Nanobody designs against an ArsR family transcriptional regulator

Target, an ArsR family transcriptional regulator from Bacillales: MDSSAPKHDVFQAIADPTRRKLLQLLADQELPVTVISGHFPMSRTAVSKHLRILAEAGLVKDRKIGREVRYRLDPDPLLELKRWLAYYDRYWDNKLSMLQHYVESSGDSGRSEGNVGMQEQSDSSEE

Starting nanobody, numbered sequentially along the chain: DVQLVESGGGLVQPGGSLRLSCAASESIASIGVMAWYRQGPGEQRELVAVIWSLGDDDYADSVKGRFTISRDNAKNMVYLLMSNLRPEDTAVYYCNRIPTGPWGQGTQVTVSS

This is the structural model for those sequences.
């Protein structure tokens, strides 16, 4: 309660499979802790600890309504993950974009040929 | 609310197999997390299996290794393949979204001992 979570340490927050499932559960709905914990094979206290870790990363927000504490997804910190992955999109997403670009500029094939060096080789994906 | 219709139940011998089906009135891809529950006579409904939006599945300890949950988003179907059935598995089985909406009629599974 005492320390503010590291803002935008989203990678650590989602490394745990339980926390990724918690985010899936909250994707379209705000839910009380009692409902959330009913879907996991662990104590309500353990679920609350996971929710606190997510909250410290900004991925969920809580609010009190009457006697209940409810959680909702805040997707803003996921933009950091999206940006991080964008550096690696060259391996996957360019195929469709390159095809569409080639079709739209088929009378001028220089751009497709000029992009050969920008097509990423698999040699940079050593894992 | 999404409408869910369970089917595939029946009478089966111990050790037998059965596949339950759940037809959804809406796209289950947009619903997200789906699950099977069961309720024996005079008992509370209990969670049996969950299939998460991104494909993971989880099971109650009592059915782990014997039951398999799956989904077919194109057909709007969720399935529960039950193998090595035991008399303790006798119950009305329900599918639902998570968090749960209204319950359907369920499908009766009876494992005769």
């Amino acid at each position: 309660m005492d320390s503010s979570a590291p803002k935008h340490d989203v990678f650590q927050a989602i490394a745990d499979p339980t926390r990724r499932k918690l985010l899936q559960l909250l994707a379209d709905q705000e839910l009380p802790v009692t409902v959330i914990s009913g879907h996991f094979p662990m104590s309500r206290t353990a679920v609350s600890k996971h929710l606190r870790i997510l909250a410290e990363a900004g991925l969920v927000k809580d609010r009190k309504i009457g006697r209940e504490v409810r959680y909702r997804l805040d997707p803003d910190p996921l933009l950091e993950l999206k940006r991080w992955l964008a550096y690696y999109d060259r391996y996957w997403d360019n195929k469709l974009s390159m095809l569409q670009h080639y079709v739209e500029s088929s009378g001028d094939s220089g751009r497709s040929e000029g992009n050969v060096g920008m097509q990423e080789q698999s040699d940079s994906s050593e894992e | 609310d999404v409408q869910l219709v369970e089917s595939g139940g029946g009478l089966v011998q111990p050790g037998g197999s059965l596949r339950l089906s759940c037809a959804a009135s809406e796209s289950i891809a947009s619903i997200g997390v789906m699950a099977w529950y069961r309720q024996g006579p005079g008992e509370q409904r209990e969670l049996v299996a969950v299939i998460w939006s991104l494909g993971d599945d989880d099971y109650a300890d009592s059915v782990k290794g014997r039951f398999t949950i799956s989904r077919d988003n194109a057909k709007n179907m969720v399935y529960l393949l039950m193998s090595n059935l035991r008399p303790e598995d006798t119950a009305v089985y329900y599918c639902n979204r998570i968090p749960t909406g209204p319950w359907g009629q369920g499908t009766q599974v009876t494992v005769s001992s």

Every structure here is predicted, and every binding outcome is inferred from those predictions rather than measured.

1. The first design puts proline in place of the binder's Trp52 (CDR2) and alanine in place of Pro99 (CDR3). The starting nanobody, which serves as the parent sequence, has no reliably predicted placement on the target, so neither residue has assignable contacts. Against the parent sequence, the pair likely loses on binding. Its placement is also uncertain.

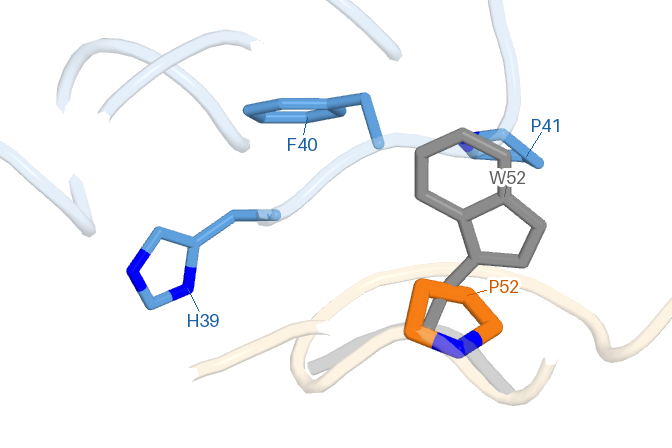
Proline (orange) in place of Trp52 (gray), with target His39, Phe40 and Pro41 (blue) and the parent overlaid on the new pose. Each close-up shows one of several predicted models, with close polar atoms joined by dashes; the text follows the consensus of the predictions, so the two can differ.

2. Threonine goes in place of Leu54 and glutamate in place of Asp58, two CDR2 residues without established partners. The binder bearing both is predicted to underperform the parent sequence. No dependable interface emerges to explain why.

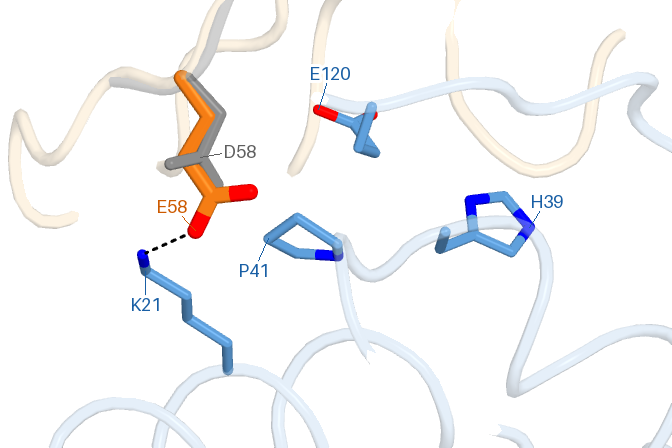
Glutamate in place of Asp58, with target Lys21, His39, Pro41 and Glu120, parent overlaid on the new pose.

3. Glutamate in place of Asp58 now comes with aspartate in place of Ser30 (CDR1), whose contacts are likewise unknown. With these mutations, the binder is expected to grip the target less well. It carries more negative charge, but its docking is too uncertain to blame that.

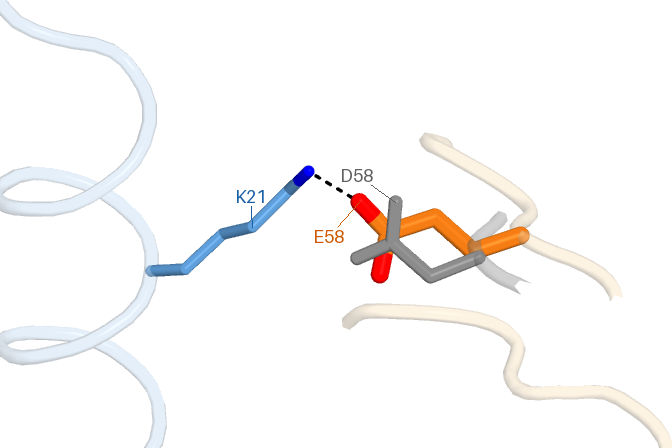
Glutamate in place of Asp58, with target Lys21.

4. This design has glutamine in place of Ser53 and tyrosine in place of Asp58, enlarging two CDR2 side chains with undefined contacts. With the parent sequence as the baseline, the pair lowers predicted affinity. The binding mode stays unresolved.

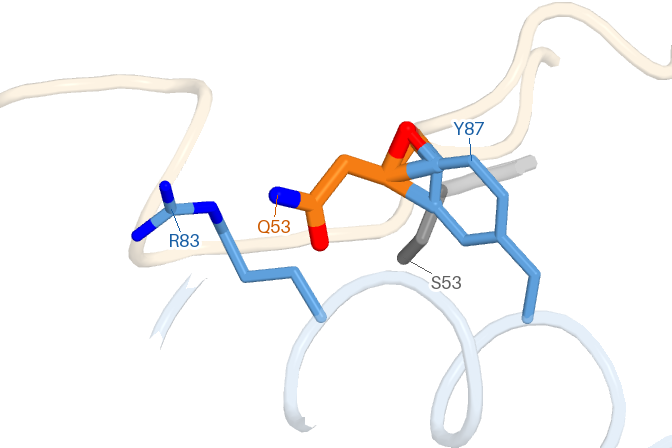
Glutamine in place of Ser53, with target Arg83 and Tyr87, parent overlaid on the new pose.

5. Glutamate in place of Trp52 and tyrosine in place of Ser53 add a charge to CDR2 and shift its aromatic bulk along by one position. Relative to the parent sequence, they weaken the modelled association. Again there are no trustworthy contacts to interpret.

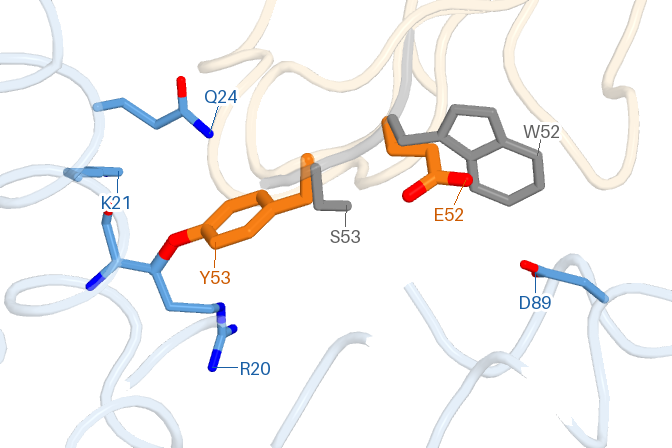
Glutamate and tyrosine in place of Trp52 and Ser53, with target Arg20, Lys21, Gln24 and Asp89, parent overlaid on the new pose.

6. Asparagine goes in place of Ser53 and serine in place of Arg97, removing a CDR3 positive charge that has no assigned partner. Against the parent sequence, this design likely loses on binding. The model cannot place it securely, so the cause is open.

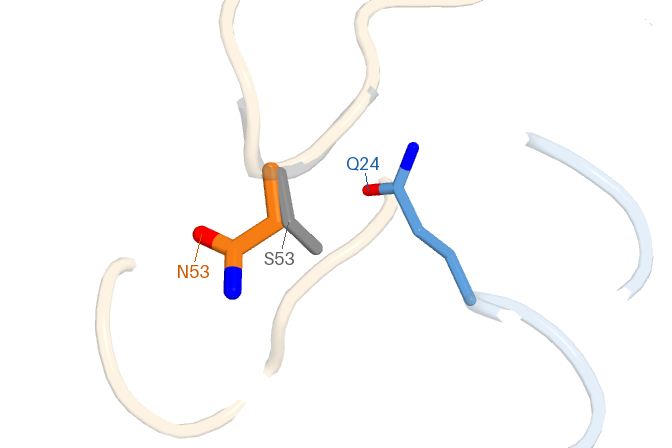
Asparagine in place of Ser53, with target Gln24, parent overlaid on the new pose.

7. Asparagine in place of Val33 makes CDR1 more polar, while leucine in place of Trp52 removes an aromatic side chain. The binder bearing them underperforms the parent sequence in the prediction. Contacts are uncertain both before and after.

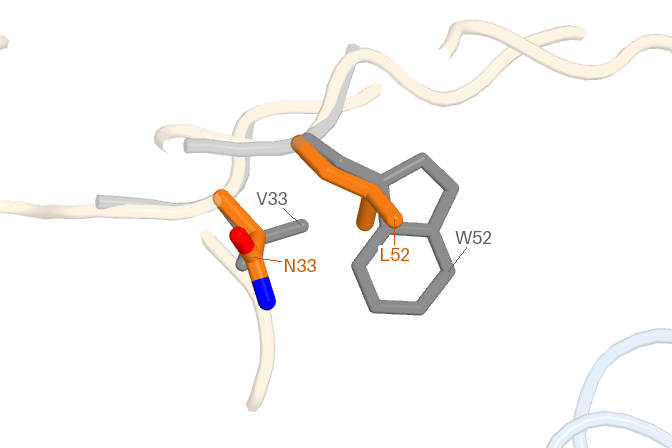
Leucine and asparagine in place of Trp52 and Val33, parent overlaid on the new pose, with no target residue near enough to draw.

8. Glutamine in place of Asp58 is the sole mutation, exchanging an acid for a longer, neutral amide. With it, the binder is predicted to grip the target less well. No reliable complex shows why, and the starting nanobody remains the parent sequence.

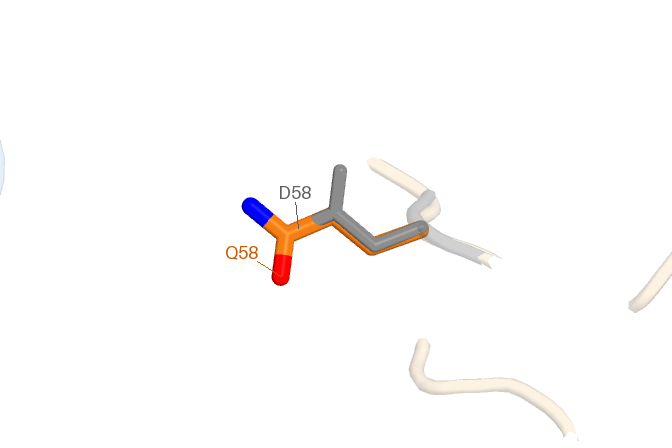
Glutamine in place of Asp58, parent overlaid on the new pose, with no target residue within drawing range.

9. Tyrosine goes in place of Trp52, exchanging an indole without defined contacts for a smaller phenol. With the parent sequence as the baseline, this mutation raises predicted affinity greatly. The binder now docks convincingly, with Tyr52 against Lys21 and Gln24 on a target helix. The ring probably suits the methylene stretches of these long polar side chains, where tryptophan may be too bulky. This design becomes the parent sequence.

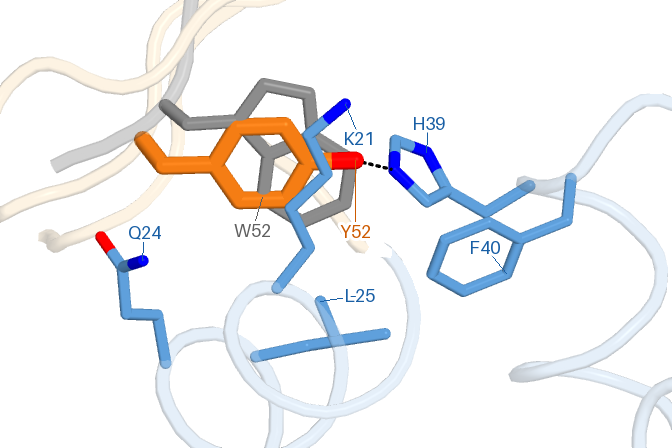
Tyrosine in place of Trp52, with target Lys21, Gln24, Leu25, His39 and Phe40.

10. Phenylalanine goes in place of Leu54, which rests against target Gln24 and makes a backbone hydrogen bond to it. Relative to the parent sequence, the mutation weakens the predicted association. Phe54 keeps both interactions, so the contacts do not explain the loss. Leucine stays.

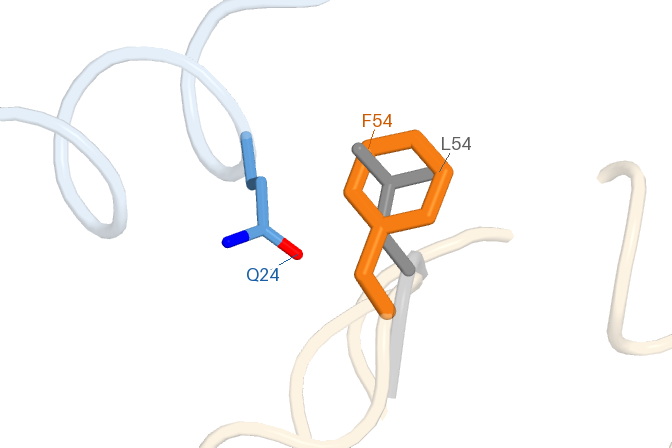
Phenylalanine in place of Leu54, with target Gln24.

11. This design puts histidine in place of Val50, a CDR2 residue with no persistent target contact. Against the parent sequence, it likely loses on binding by a wide margin, and the docking becomes unreliable. A larger, polar ring may crowd the interface or disturb the nanobody's own packing.

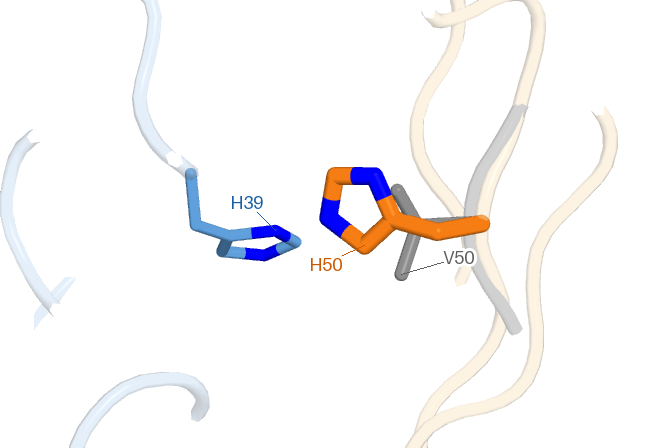
Histidine in place of Val50, overlaid on the parent's pose, with target His39.

12. Histidine goes in place of Tyr52, which lies against target Lys21 and Gln24. The binder bearing it is predicted to fall far short of the parent sequence, and it has no well-defined placement. Since tryptophan also fares poorly here, aromatic character alone seems insufficient. Tyrosine's particular size, its hydroxyl or both may matter.

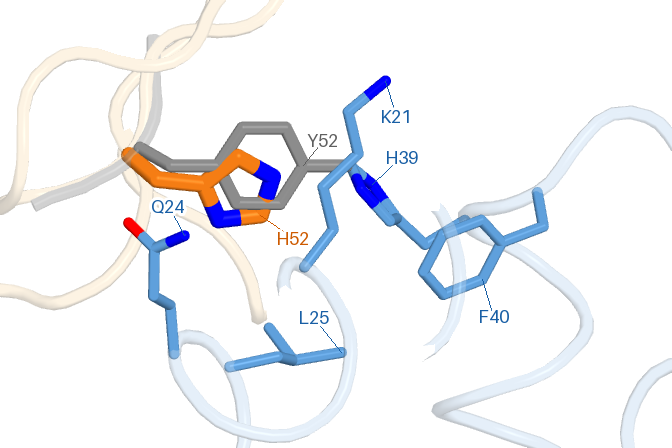
Histidine in place of Tyr52, overlaid on the parent's pose, with target Lys21, Gln24, Leu25, His39 and Phe40.

13. Serine goes in place of Gly32 (CDR1), which has no consistent partner, and proline in place of Ser53, which makes a backbone hydrogen bond to target Gln24. With these mutations, the binder is expected to grip the target better. Ser32 hydrogen-bonds to target Asp28, and Pro53 packs against Gln24 instead of bonding to it. Elsewhere, binder Val33 meets target Gln24, binder Arg97 forms a salt bridge with Asp28, and binder Pro99 reaches target Val35. The binder's Asp56 loses its hydrogen bond to Gln24, and its Asp58 loses contact with target Lys21. Pairing the Asp28 carboxylate and stiffening CDR2 plausibly outweigh those losses, though neither mutation can be credited alone. Both are carried forward.

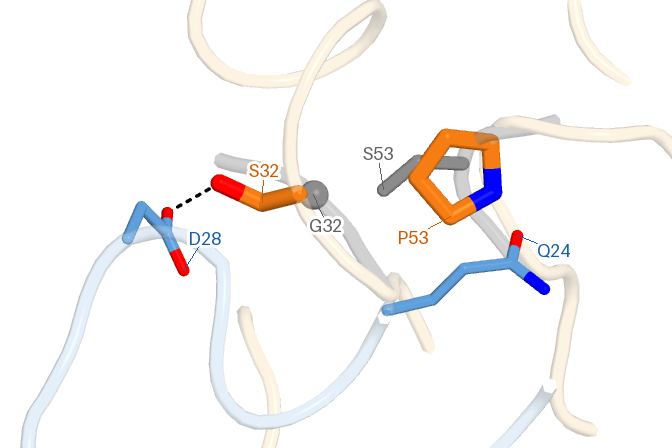
Proline and serine in place of Ser53 and Gly32, with target Gln24 and Asp28.

14. Leucine goes in place of Tyr52 and histidine in place of Pro53. Both old residues touch target Gln24, and the tyrosine also touches Lys21. With the parent sequence as the baseline, the pair sharply lowers computed affinity, leaving no credible binding mode. Losing tyrosine could suffice, as design 12 suggests, but replacing the rigid proline may contribute.

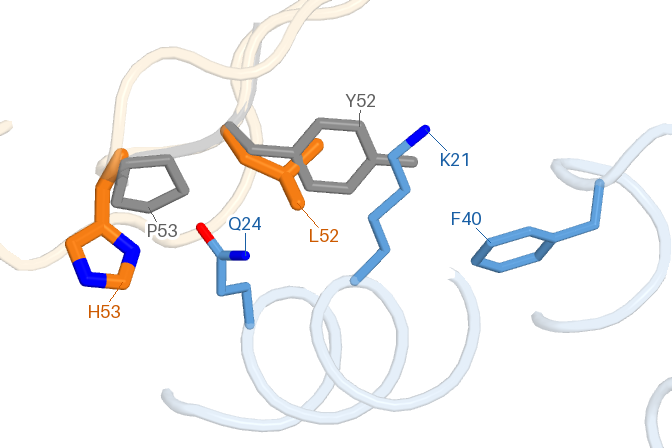
Leucine and histidine in place of Tyr52 and Pro53, overlaid on the parent's pose, with target Lys21, Gln24 and Phe40.

15. In CDR3, valine goes in place of Ile98 and glycine in place of Pro99. Ile98 sits against target Leu25 and His39 with a backbone hydrogen bond to Gln29, while Pro99 rests on target Leu31 and Val35. Relative to the parent sequence, the pair strengthens the modelled association. Val98 keeps the isoleucine's interactions, whereas Gly99 only grazes Gln29, Leu31 and Val35, so these contacts do not account for the gain. A slimmer, more flexible loop may let the rest of the binder settle better. This design is the new parent sequence.

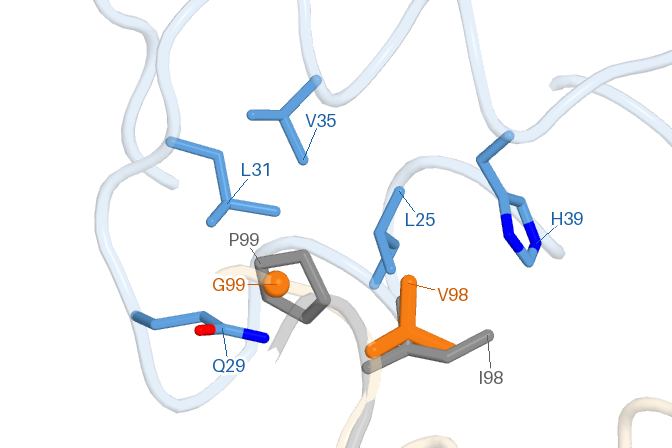
Valine and glycine in place of Ile98 and Pro99, with target Leu25, Gln29, Leu31, Val35 and His39.

16. Isoleucine goes in place of both Tyr52 and Leu54. Tyr52 now hydrogen-bonds to target His39 as well as touching Lys21 and Gln24, and Leu54 retains its packing and backbone bond with Gln24. Against the parent sequence, the design likely loses heavily on binding, and its placement is uncertain. Isoleucine offers neither a flat ring nor a hydroxyl at 52, a plausible cause, although the effect at 54 cannot be separated.

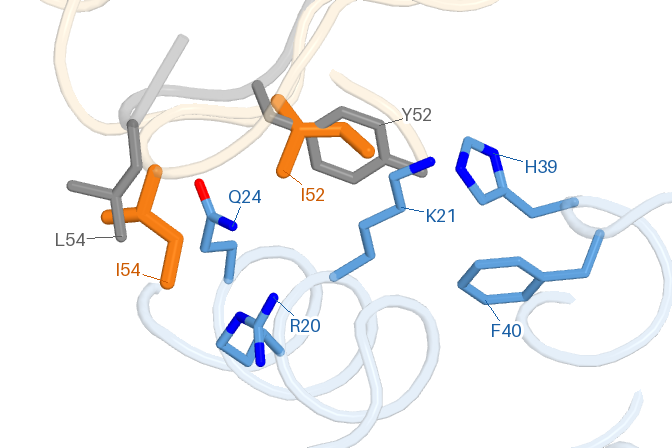
Isoleucines in place of Tyr52 and Leu54, overlaid on the parent's pose, with target Arg20, Lys21, Gln24, His39 and Phe40.

17. Arginine goes in place of Tyr52, the partner of target Lys21, Gln24 and His39, and glycine in place of Pro53, which touches Gln24. The binder bearing both is predicted to underperform the parent sequence severely, with no dependable docking. Arginine may be repelled by Lys21 and glycine may loosen the loop, but the absence of tyrosine could again be enough.

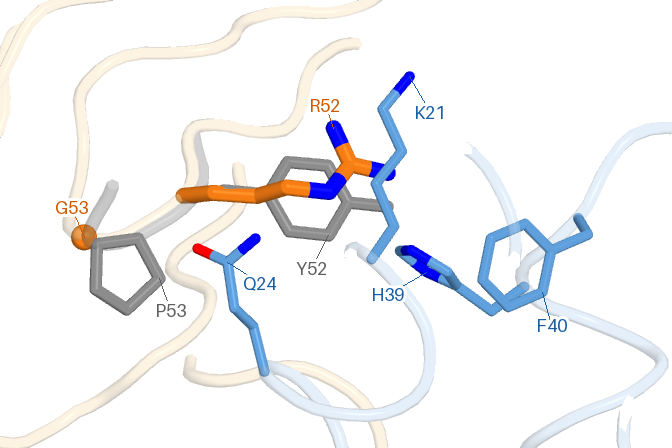
Arginine and glycine in place of Tyr52 and Pro53, overlaid on the parent's pose, with target Lys21, Gln24, His39 and Phe40.

18. Phenylalanine goes in place of Val33, which nestles against target Gln24 and Leu25. With this mutation, the binder is expected to grip the target far less well, and the model no longer places it reliably. The ring probably overfills a space that suits valine.

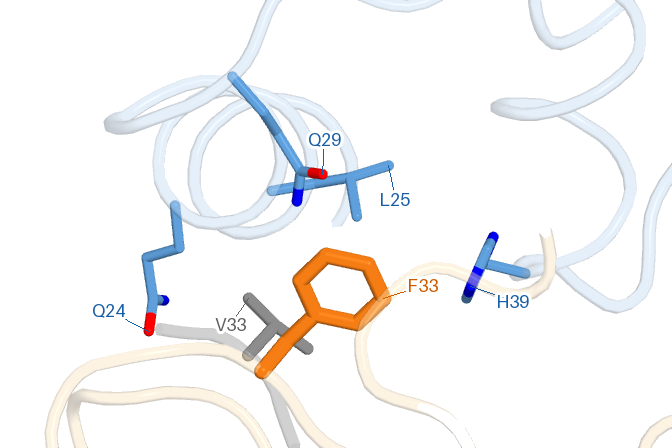
Phenylalanine in place of Val33, with target Gln24, Leu25, Gln29 and His39.

Design 15 is the best overall, with a confidently modelled interface and far better predicted binding than the starting nanobody. It carries the new residues Ser32, Tyr52, Pro53, Val98 and Gly99.

Final sequence: DVQLVESGGGLVQPGGSLRLSCAASESIASISVMAWYRQGPGEQRELVAVIYPLGDDDYADSVKGRFTISRDNAKNMVYLLMSNLRPEDTAVYYCNRVGTGPWGQGTQVTVSS

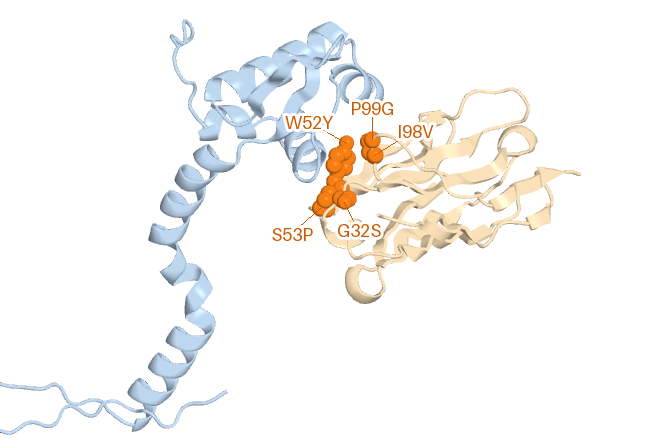
The whole final complex, with the target pale blue, the binder pale orange and side chains that differ from the start as orange spheres.

The predictions favor a binder that covers the target's helical residues Lys21, Gln24, Leu25 and His39 while offering polar partners to its loop residues Asp28 and Gln29. The clearest preference is tyrosine at binder position 52, which lies against Lys21 and Gln24 and hydrogen-bonds to His39. Beside it, Pro53 and Leu54 pack against Gln24, with Leu54 adding a backbone hydrogen bond.

Compact aliphatic side chains supply much of the remaining packing. Binder Val33 meets target Gln24 and Leu25, Val50 meets His39, and Val98 meets Leu25 and His39 while making a backbone hydrogen bond to Gln29. The target's charges find complementary partners: Asp28 takes a hydrogen bond from binder Ser32 and a salt bridge from Arg97, while Lys21 touches binder Asp56 and forms a salt bridge with Asp58. Ser32 with Pro53, and Val98 with Gly99, are supported as improvements only in pairs.

The predictions argue against phenylalanine at binder position 54, and much more strongly against phenylalanine at 33, histidine at 50 and every tested design that gives up Tyr52.